The target was a DUF2188 domain-containing protein from Bacillales.

Target sequence: MANNKNIQSEEQKQYFKDRAGTDDARFHVVPHDEEGWAVKKEGEEEPEYTAGSQSDAVEEAKRMAEEAGTMAILHNEDGKIEDLLNYEDK

Starting nanobody, numbered sequentially along the chain: EVQLVESGGGLVQAGGSLRLSCAASGFIFRINLMGWYRQAPGKQRVVVASILDDGITYYPDSVKGRFTISRDNAKNTVYLQMNSLKPEDTAVYYCAKYDLIMLDIEHWGQGTQVTVSS

Structure prediction before any mutation:
């Protein structure tokens, strides 16, 4: 579902992107139409990682989130959030 | 299904205050990014406040110092405290939920009317 039609201010978008450009940005494991599964950092259009299996994407998202001290947010095949892996207190 | 239900709008004299509430359901509220937008007749819908999952906030200059967004994760609720209201604040106010990945707006509430009389 997309509702991104030009009603956010550029200043507000920049505040969110500033968080996404830091180690506090969270990682999402999501379905990917061509590659199978992707690990995406919040606010970034390009995946950090892609894999043919969910398990491979999950393992990589865990490594990234743990290293950054943030969360890995796992989505199912329908795109709904199914699990949260929190490394923020490590 | 995601639901956002605004309340607390109404008629108020200039210089007065209102507190809007947005009751949220159908998603994991505590990790989400939320916002308040407003739309005056014939104008575009514009942001008046945003709040991150950790409580960091954003305001445009037009409302900074007068409006305060807050959240209560235990109640799945976002608030907008509006003080020192002016006639130019008259608008329909909408609660919004952001897409966590693209950071654009994913869902809108139905809106609540705020009318500020001079």

All structures and effects on binding described here came from a structure prediction model, and none was measured at the bench.

The first round tried Leu103Val + Ile105Leu + Glu106Ser in CDR3. Leu103 lay against target Phe16 and Gly43, with a backbone hydrogen bond to Gln8, Ile105 touched target Ile7 and Gln8, and Glu106 had no lasting contact. The variant was a poorer predicted binder, so the starting nanobody remained the working design. Val103 kept only Phe16, Leu105 only Ile7, and binder Ile101 lost its backbone bond to Gly43. The loop probably sat less snugly, though no single substitution could be blamed.

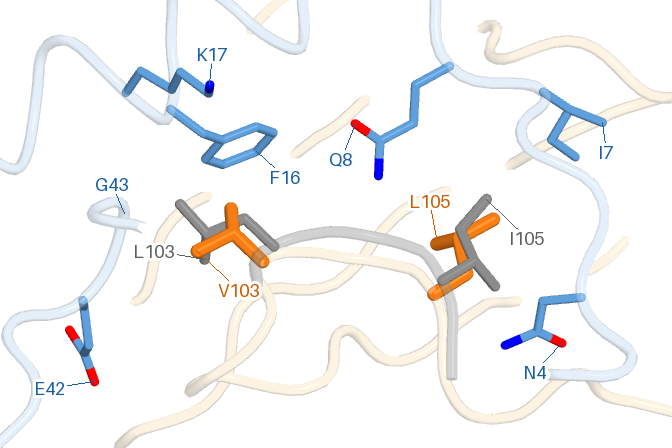
Leu103Val + Ile105Leu near target Ile7, Gln8, Phe16 and Gly43, with old side chains gray, new ones orange and target residues blue. The close-ups each come from a single predicted structure, whose polar contacts are dashed; only those that persist from model to model count as bonds in the text.

Round 2 made Leu100Tyr in CDR3, where the leucine rested on His28 of a target strand. This was predicted to weaken binding and was dropped. The tyrosine kept His28 and added target Ile81, so the contacts did not explain the loss.

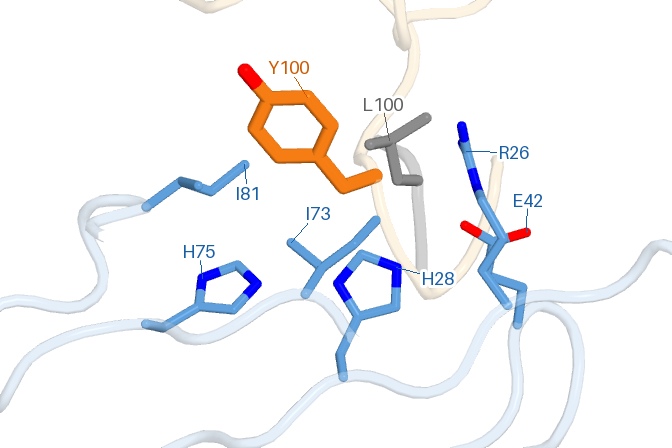
Leu100Tyr beside target His28 and Ile81.

In round 3, Tyr58Phe altered a CDR2 residue that hydrogen-bonded to target Ser9 and Glu11 and leaned on Glu11 and Gln12. It gave a better predicted binder, which became the working design. The nanobody shifted, Phe58 spanned helical Glu11, Gln12 and Tyr15, and binder Asp54 gained a hydrogen bond to Tyr15. Removing the hydroxyl may have freed the ring to settle along the target helix.

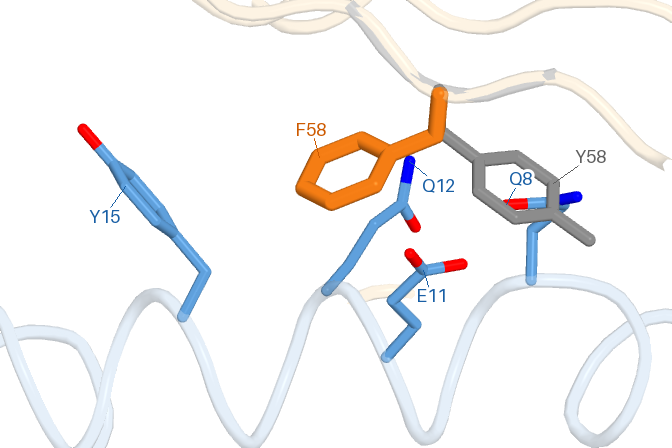
Tyr58Phe by target Glu11, Gln12 and Tyr15, with the old binder superimposed on the new pose.

Round 4 tested Ile31Leu in CDR1. The isoleucine touched target Met71 and Leu84, and its backbone bonded to Arg26. The substitution was predicted to be deleterious and was discarded. Leucine preserved those contacts and pressed on Arg26, while binder Asp53 stopped packing there. The different branching perhaps crowded the arginine.

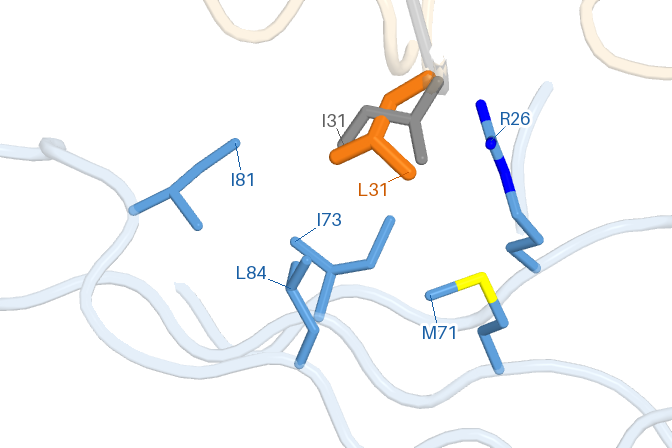
Ile31Leu among target Arg26, Met71 and Leu84.

Round 5 combined Arg30Pro + Leu103Arg + Ile105Val. Arg30 in CDR1 grazed target Met71 and Leu84, Leu103 now sat on target Lys13 and Phe16, and Ile105 brushed target Asn4. The combination was inferior by the score and was not kept. In a shifted pose, Pro30 had no stable partner and Val105 met target Lys5. Arg103 formed a salt bridge with target Glu42 but also approached target Arg19, and that repulsion may have offset the gain.

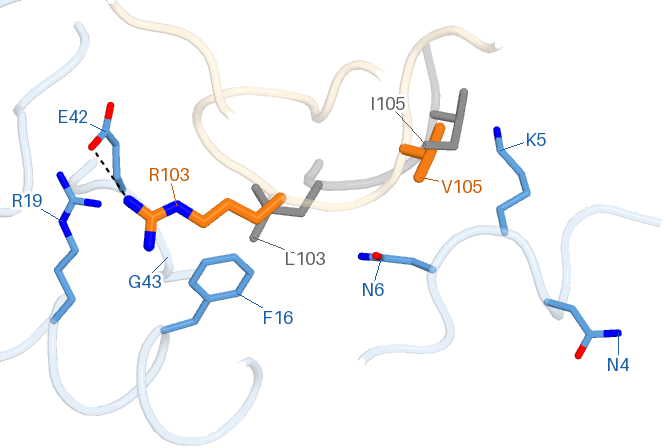
Leu103Arg + Ile105Val with target Lys5, Phe16, Arg19 and Glu42.

Arg30Leu + Ser50Asn + Leu103Ile, in round 6, revisited two of those positions along with CDR2 Ser50, which hydrogen-bonded to target Gln12. Predicted binding weakened, and the working design stood. Asn50 still bonded to Gln12, Leu30 made no regular contact, and Ile103 held Phe16 but lost Lys13. As with valine earlier, a beta-branched residue may have fitted position 103 poorly, though neither was tested alone.

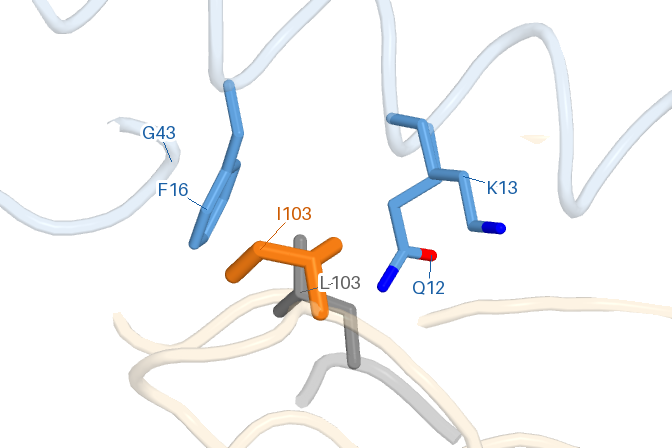
Leu103Ile near target Lys13 and Phe16.

Round 7 changed only that leucine, with Leu103Trp at its seat on target Lys13 and Phe16. The effect was predicted to be neutral, and leucine stayed. Tryptophan kept Phe16 and exchanged Lys13 for target Glu42 and Gly43, while binder Tyr98 lost its packing on target Gln12. The site apparently accepted extra bulk without rewarding it.

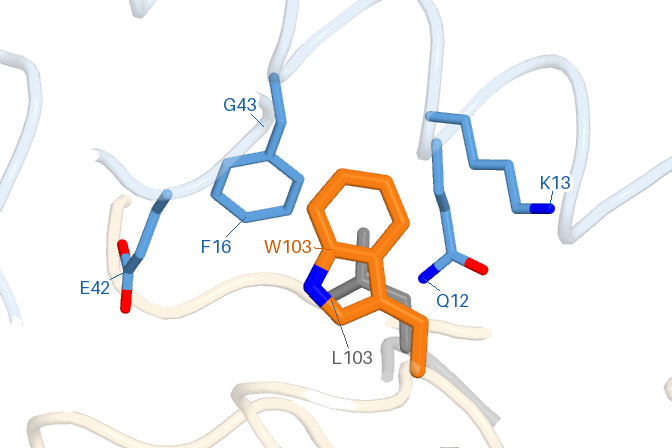
Leu103Trp beside target Lys13, Phe16, Glu42 and Gly43.

Round 8 brought Leu52Phe + Met102Thr + Ile105Val. Leu52 in CDR2 contacted target Gln12 and Tyr15, whereas Met102 and Ile105 only skimmed target Lys13 and Asn4, respectively. The set was predicted to strengthen binding, and all three were carried forward. Phe52 added target Phe16, binder Ile31 reached target Ile81, and neither new CDR3 residue held a contact. Broader aromatic packing on the helix was a plausible cause, but it was not isolated.

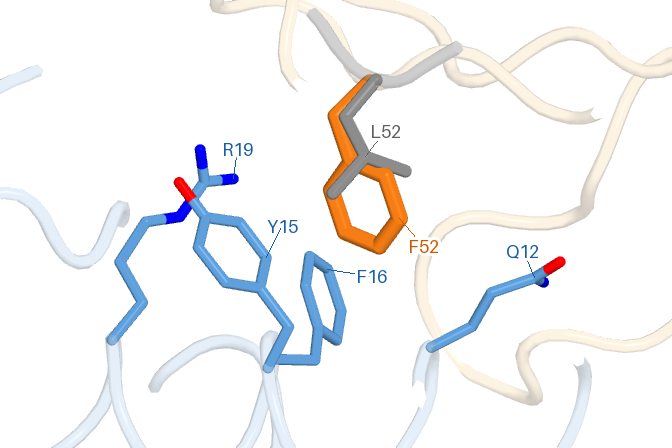
Leu52Phe against target Gln12, Tyr15 and Phe16.

In round 9, Phe52Gln replaced the ring lying across target Gln12, Tyr15 and Phe16. The result was a much poorer predicted binder and was set aside. Glutamine touched both aromatics and hydrogen-bonded to target Arg19, but the nanobody moved, parting its Ile31 from Ile81 and breaking its Asp54 bond to Tyr15. In this setting, the new polar bond seemingly could not repay those losses.

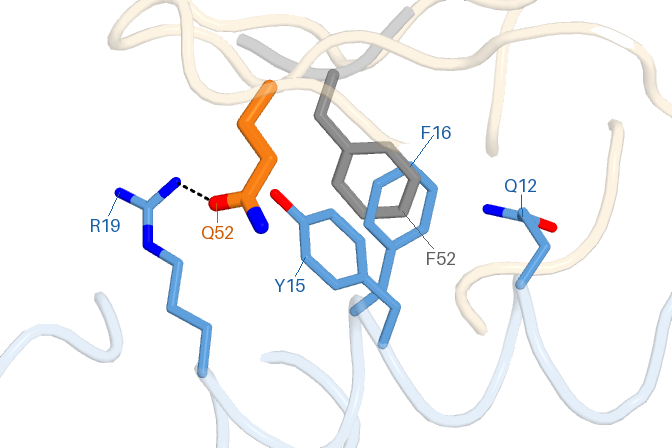
Phe52Gln with target Tyr15, Phe16 and Arg19.

Round 10 tried Phe52Gln + Ile56Glu + Phe58Trp, all in CDR2. Phe52 sat as before, Ile56 touched target Tyr15, and Phe58 covered target Gln8, Glu11, Gln12 and Tyr15, with a backbone bond to Gln8. This variant was superior by the score and became the working design. Gln52 now hydrogen-bonded to both Tyr15 and Arg19, Trp58 lay along Glu11, Gln12 and Tyr15, and Glu56 hardly reached Tyr15. Since glutamine alone had fared badly, its value evidently depended on its neighbors. Perhaps the larger ring helped align it with Tyr15, although Glu56 could also have contributed.

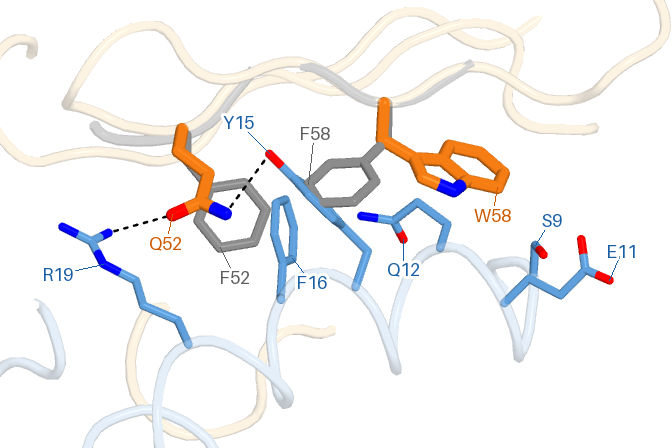
Phe52Gln + Phe58Trp along target Glu11, Gln12, Tyr15 and Arg19, with the old binder superimposed on the new pose.

Round 11 made Asn32Ser at a CDR1 position with no persistent target contact. It was predicted to be beneficial and was retained. Serine made no such contact either, so the interface offered no explanation.

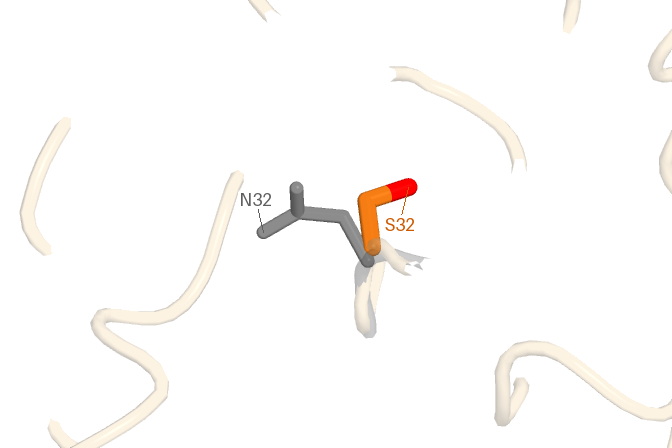
Asn32Ser, with no target residue near enough to show.

Next door, Leu33Ala in round 12 shortened a side chain resting on target Phe16. It was predicted to weaken binding sharply and was rejected. Alanine still touched Phe16, but despite some gains elsewhere, binder Ile31 lost target Met71, Ile101 lost target Val30, and Thr57 lost a backbone bond to target Tyr15. Leucine's bulk probably helped seat the surrounding loops.

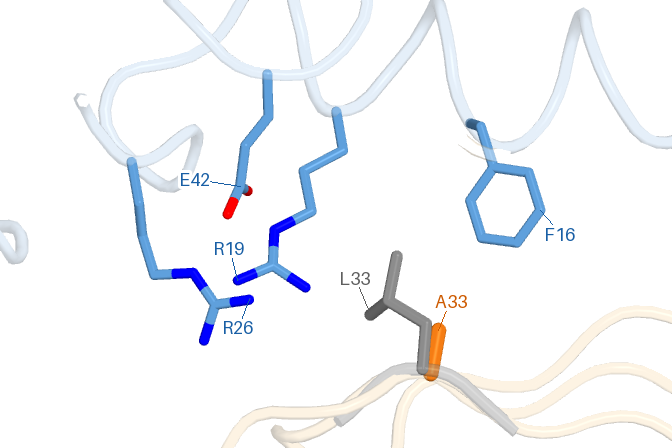
Leu33Ala near target Phe16, Arg19 and Arg26.

Round 13 introduced Gln52Phe + Trp58Tyr + Asp104Glu. Gln52 bonded to target Tyr15 and Arg19, Trp58 covered the helix, and CDR3 Asp104 touched target Asn4 and paired with Lys13. The variant was far inferior by the score and was not adopted. Phe52 packed without the two hydrogen bonds, Tyr58 bonded to target Glu11, Glu104 disengaged, and binder Ser50 let go of target Gln12. The loss of several polar links likely mattered.

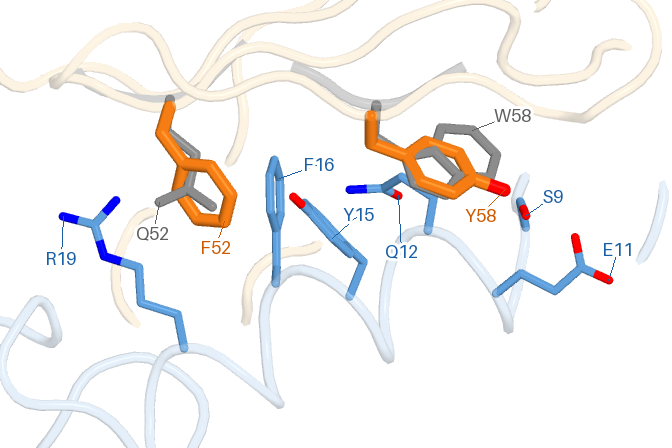
Gln52Phe + Trp58Tyr beside target Glu11, Tyr15, Phe16 and Arg19.

Ser50Arg + Asp54Asn + Ile101Met followed in round 14. Ser50 bonded to target Gln12 and touched Phe16, Asp54 sat near the like charge of target Asp24, and Ile101 nestled against target His28, Val30 and His75. The set was predicted to be strongly deleterious and was dropped. Asn54 grazed target Arg19, and Met101 traded His75 for target Lys40. Arg50 lay on the helix without the Gln12 bond, and its bulk may explain why binder Gln52 lost its bond to Tyr15.

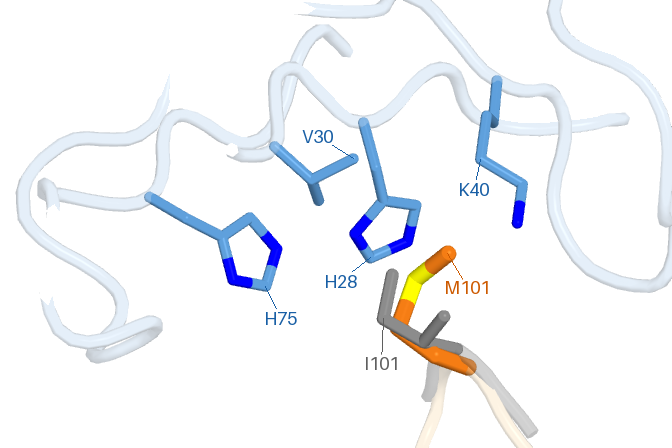
Ile101Met among target His28, Val30, Lys40 and His75.

Round 15 used Gln52Leu + Trp58Tyr + Asp104Glu, replacing the two helix-facing residues and the partner of target Lys13. It yielded a far poorer predicted binder, leaving the working design unchanged. Glu104 kept the salt bridge this time, while Leu52 made only packing contacts and binder Ser50 lost its Gln12 bond. That pointed toward positions 52 and 58 as the likelier source of harm.

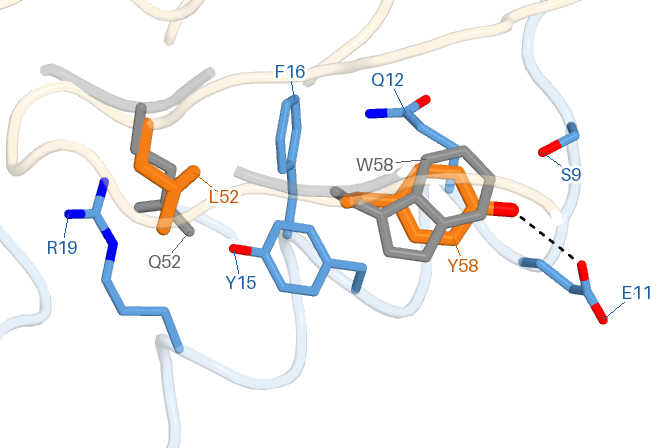
Gln52Leu + Trp58Tyr by target Glu11, Gln12, Tyr15 and Arg19.

In round 16, Gln52Phe + Trp58Tyr + Leu103Phe changed the same CDR2 pair and the leucine touching target Lys13, Phe16, Lys17 and Gly43. Predicted binding fell steeply, and nothing was kept. Neither CDR2 ring hydrogen-bonded to the target, and Phe103 left both lysines while gaining target Glu42 and a backbone bond to Gln8. As position 103 had earlier tolerated tryptophan, suspicion again fell on CDR2.

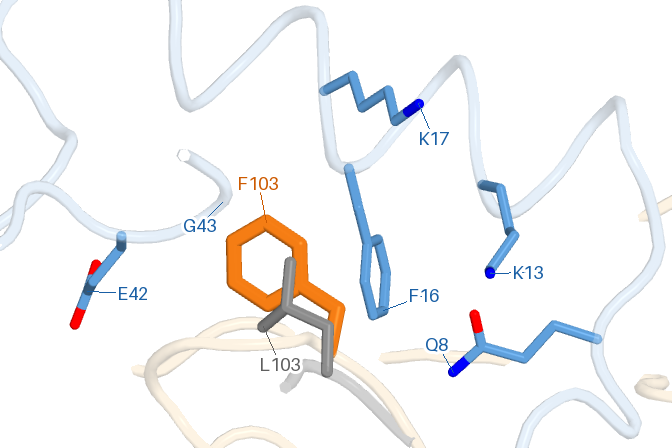
Leu103Phe with target Lys13, Phe16, Lys17 and Glu42.

Round 17 tested Gln52Tyr alone, removing the amide that linked target Tyr15 and Arg19. It was predicted to be highly deleterious, so glutamine stayed. Tyrosine lay against Tyr15, Phe16 and Arg19 without hydrogen bonding, and binder Leu33 and Ser50 came away from Phe16. Alongside Glu56 and Trp58, a ring here apparently disrupted more than a new salt bridge from binder Asp54 to Arg19 could restore.

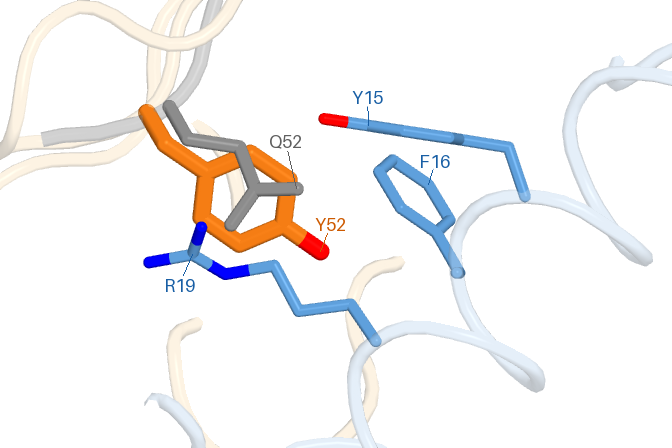
Gln52Tyr against target Tyr15, Phe16 and Arg19.

Round 18 applied Trp58Lys + Leu100Tyr + Ile101Asp. Trp58 covered target Glu11, Gln12 and Tyr15, Leu100 touched target His28, and Ile101 met His28, Val30 and His75. The variant was much inferior by the score and was discarded. The binder repositioned, and Tyr100 gained broad contacts, including hydrogen bonds to target Arg26 and Glu42. However, Lys58 lost Gln12 and Tyr15, and Asp101 only brushed His75. Charged side chains were probably poor replacements for those two packing surfaces.

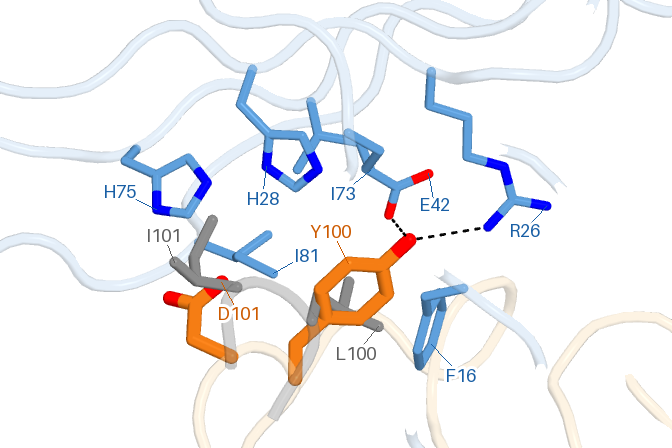
Leu100Tyr + Ile101Asp near target Arg26, His28, Glu42 and His75.

The best design overall was that of round 11, carrying Asn32Ser + Leu52Gln + Ile56Glu + Tyr58Trp + Met102Thr + Ile105Val. It was a far better predicted binder than the starting nanobody, with a confidently modelled interface.

Final sequence: EVQLVESGGGLVQAGGSLRLSCAASGFIFRISLMGWYRQAPGKQRVVVASIQDDGETWYPDSVKGRFTISRDNAKNTVYLQMNSLKPEDTAVYYCAKYDLITLDVEHWGQGTQVTVSS

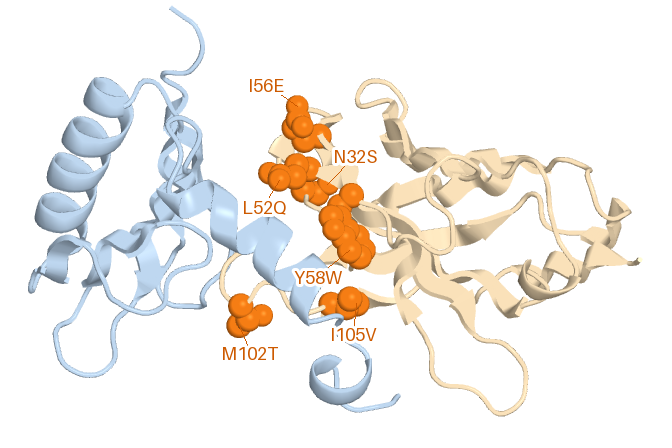
The whole final complex, with the target pale blue, the binder pale orange and side chains that differ from the start as orange spheres.

The predictions favored a binder that covered the target helix from Glu11 to Arg19. That meant a large aromatic at binder position 58, a small hydrogen-bonding residue at 50, and leucines at 33 and 103 against target Phe16. Glutamine was preferred at 52, but only in the company of Glu56 and Trp58. Against the target strands, the models favored aliphatic Ile31, Leu100 and Ile101, while binder Asp53 paired with target Arg19 and Arg26, and Asp104 with target Lys13. Serine at 32 helped for no visible reason. The predictions disfavored trimming Leu33, swapping Ile31 for leucine, and placing tyrosine at 100 or, in the final setting, at 52. Less certainly, because they came in combinations, they also disfavored bulk at 50, beta-branching at 103, and charge at 58, 101 or 103.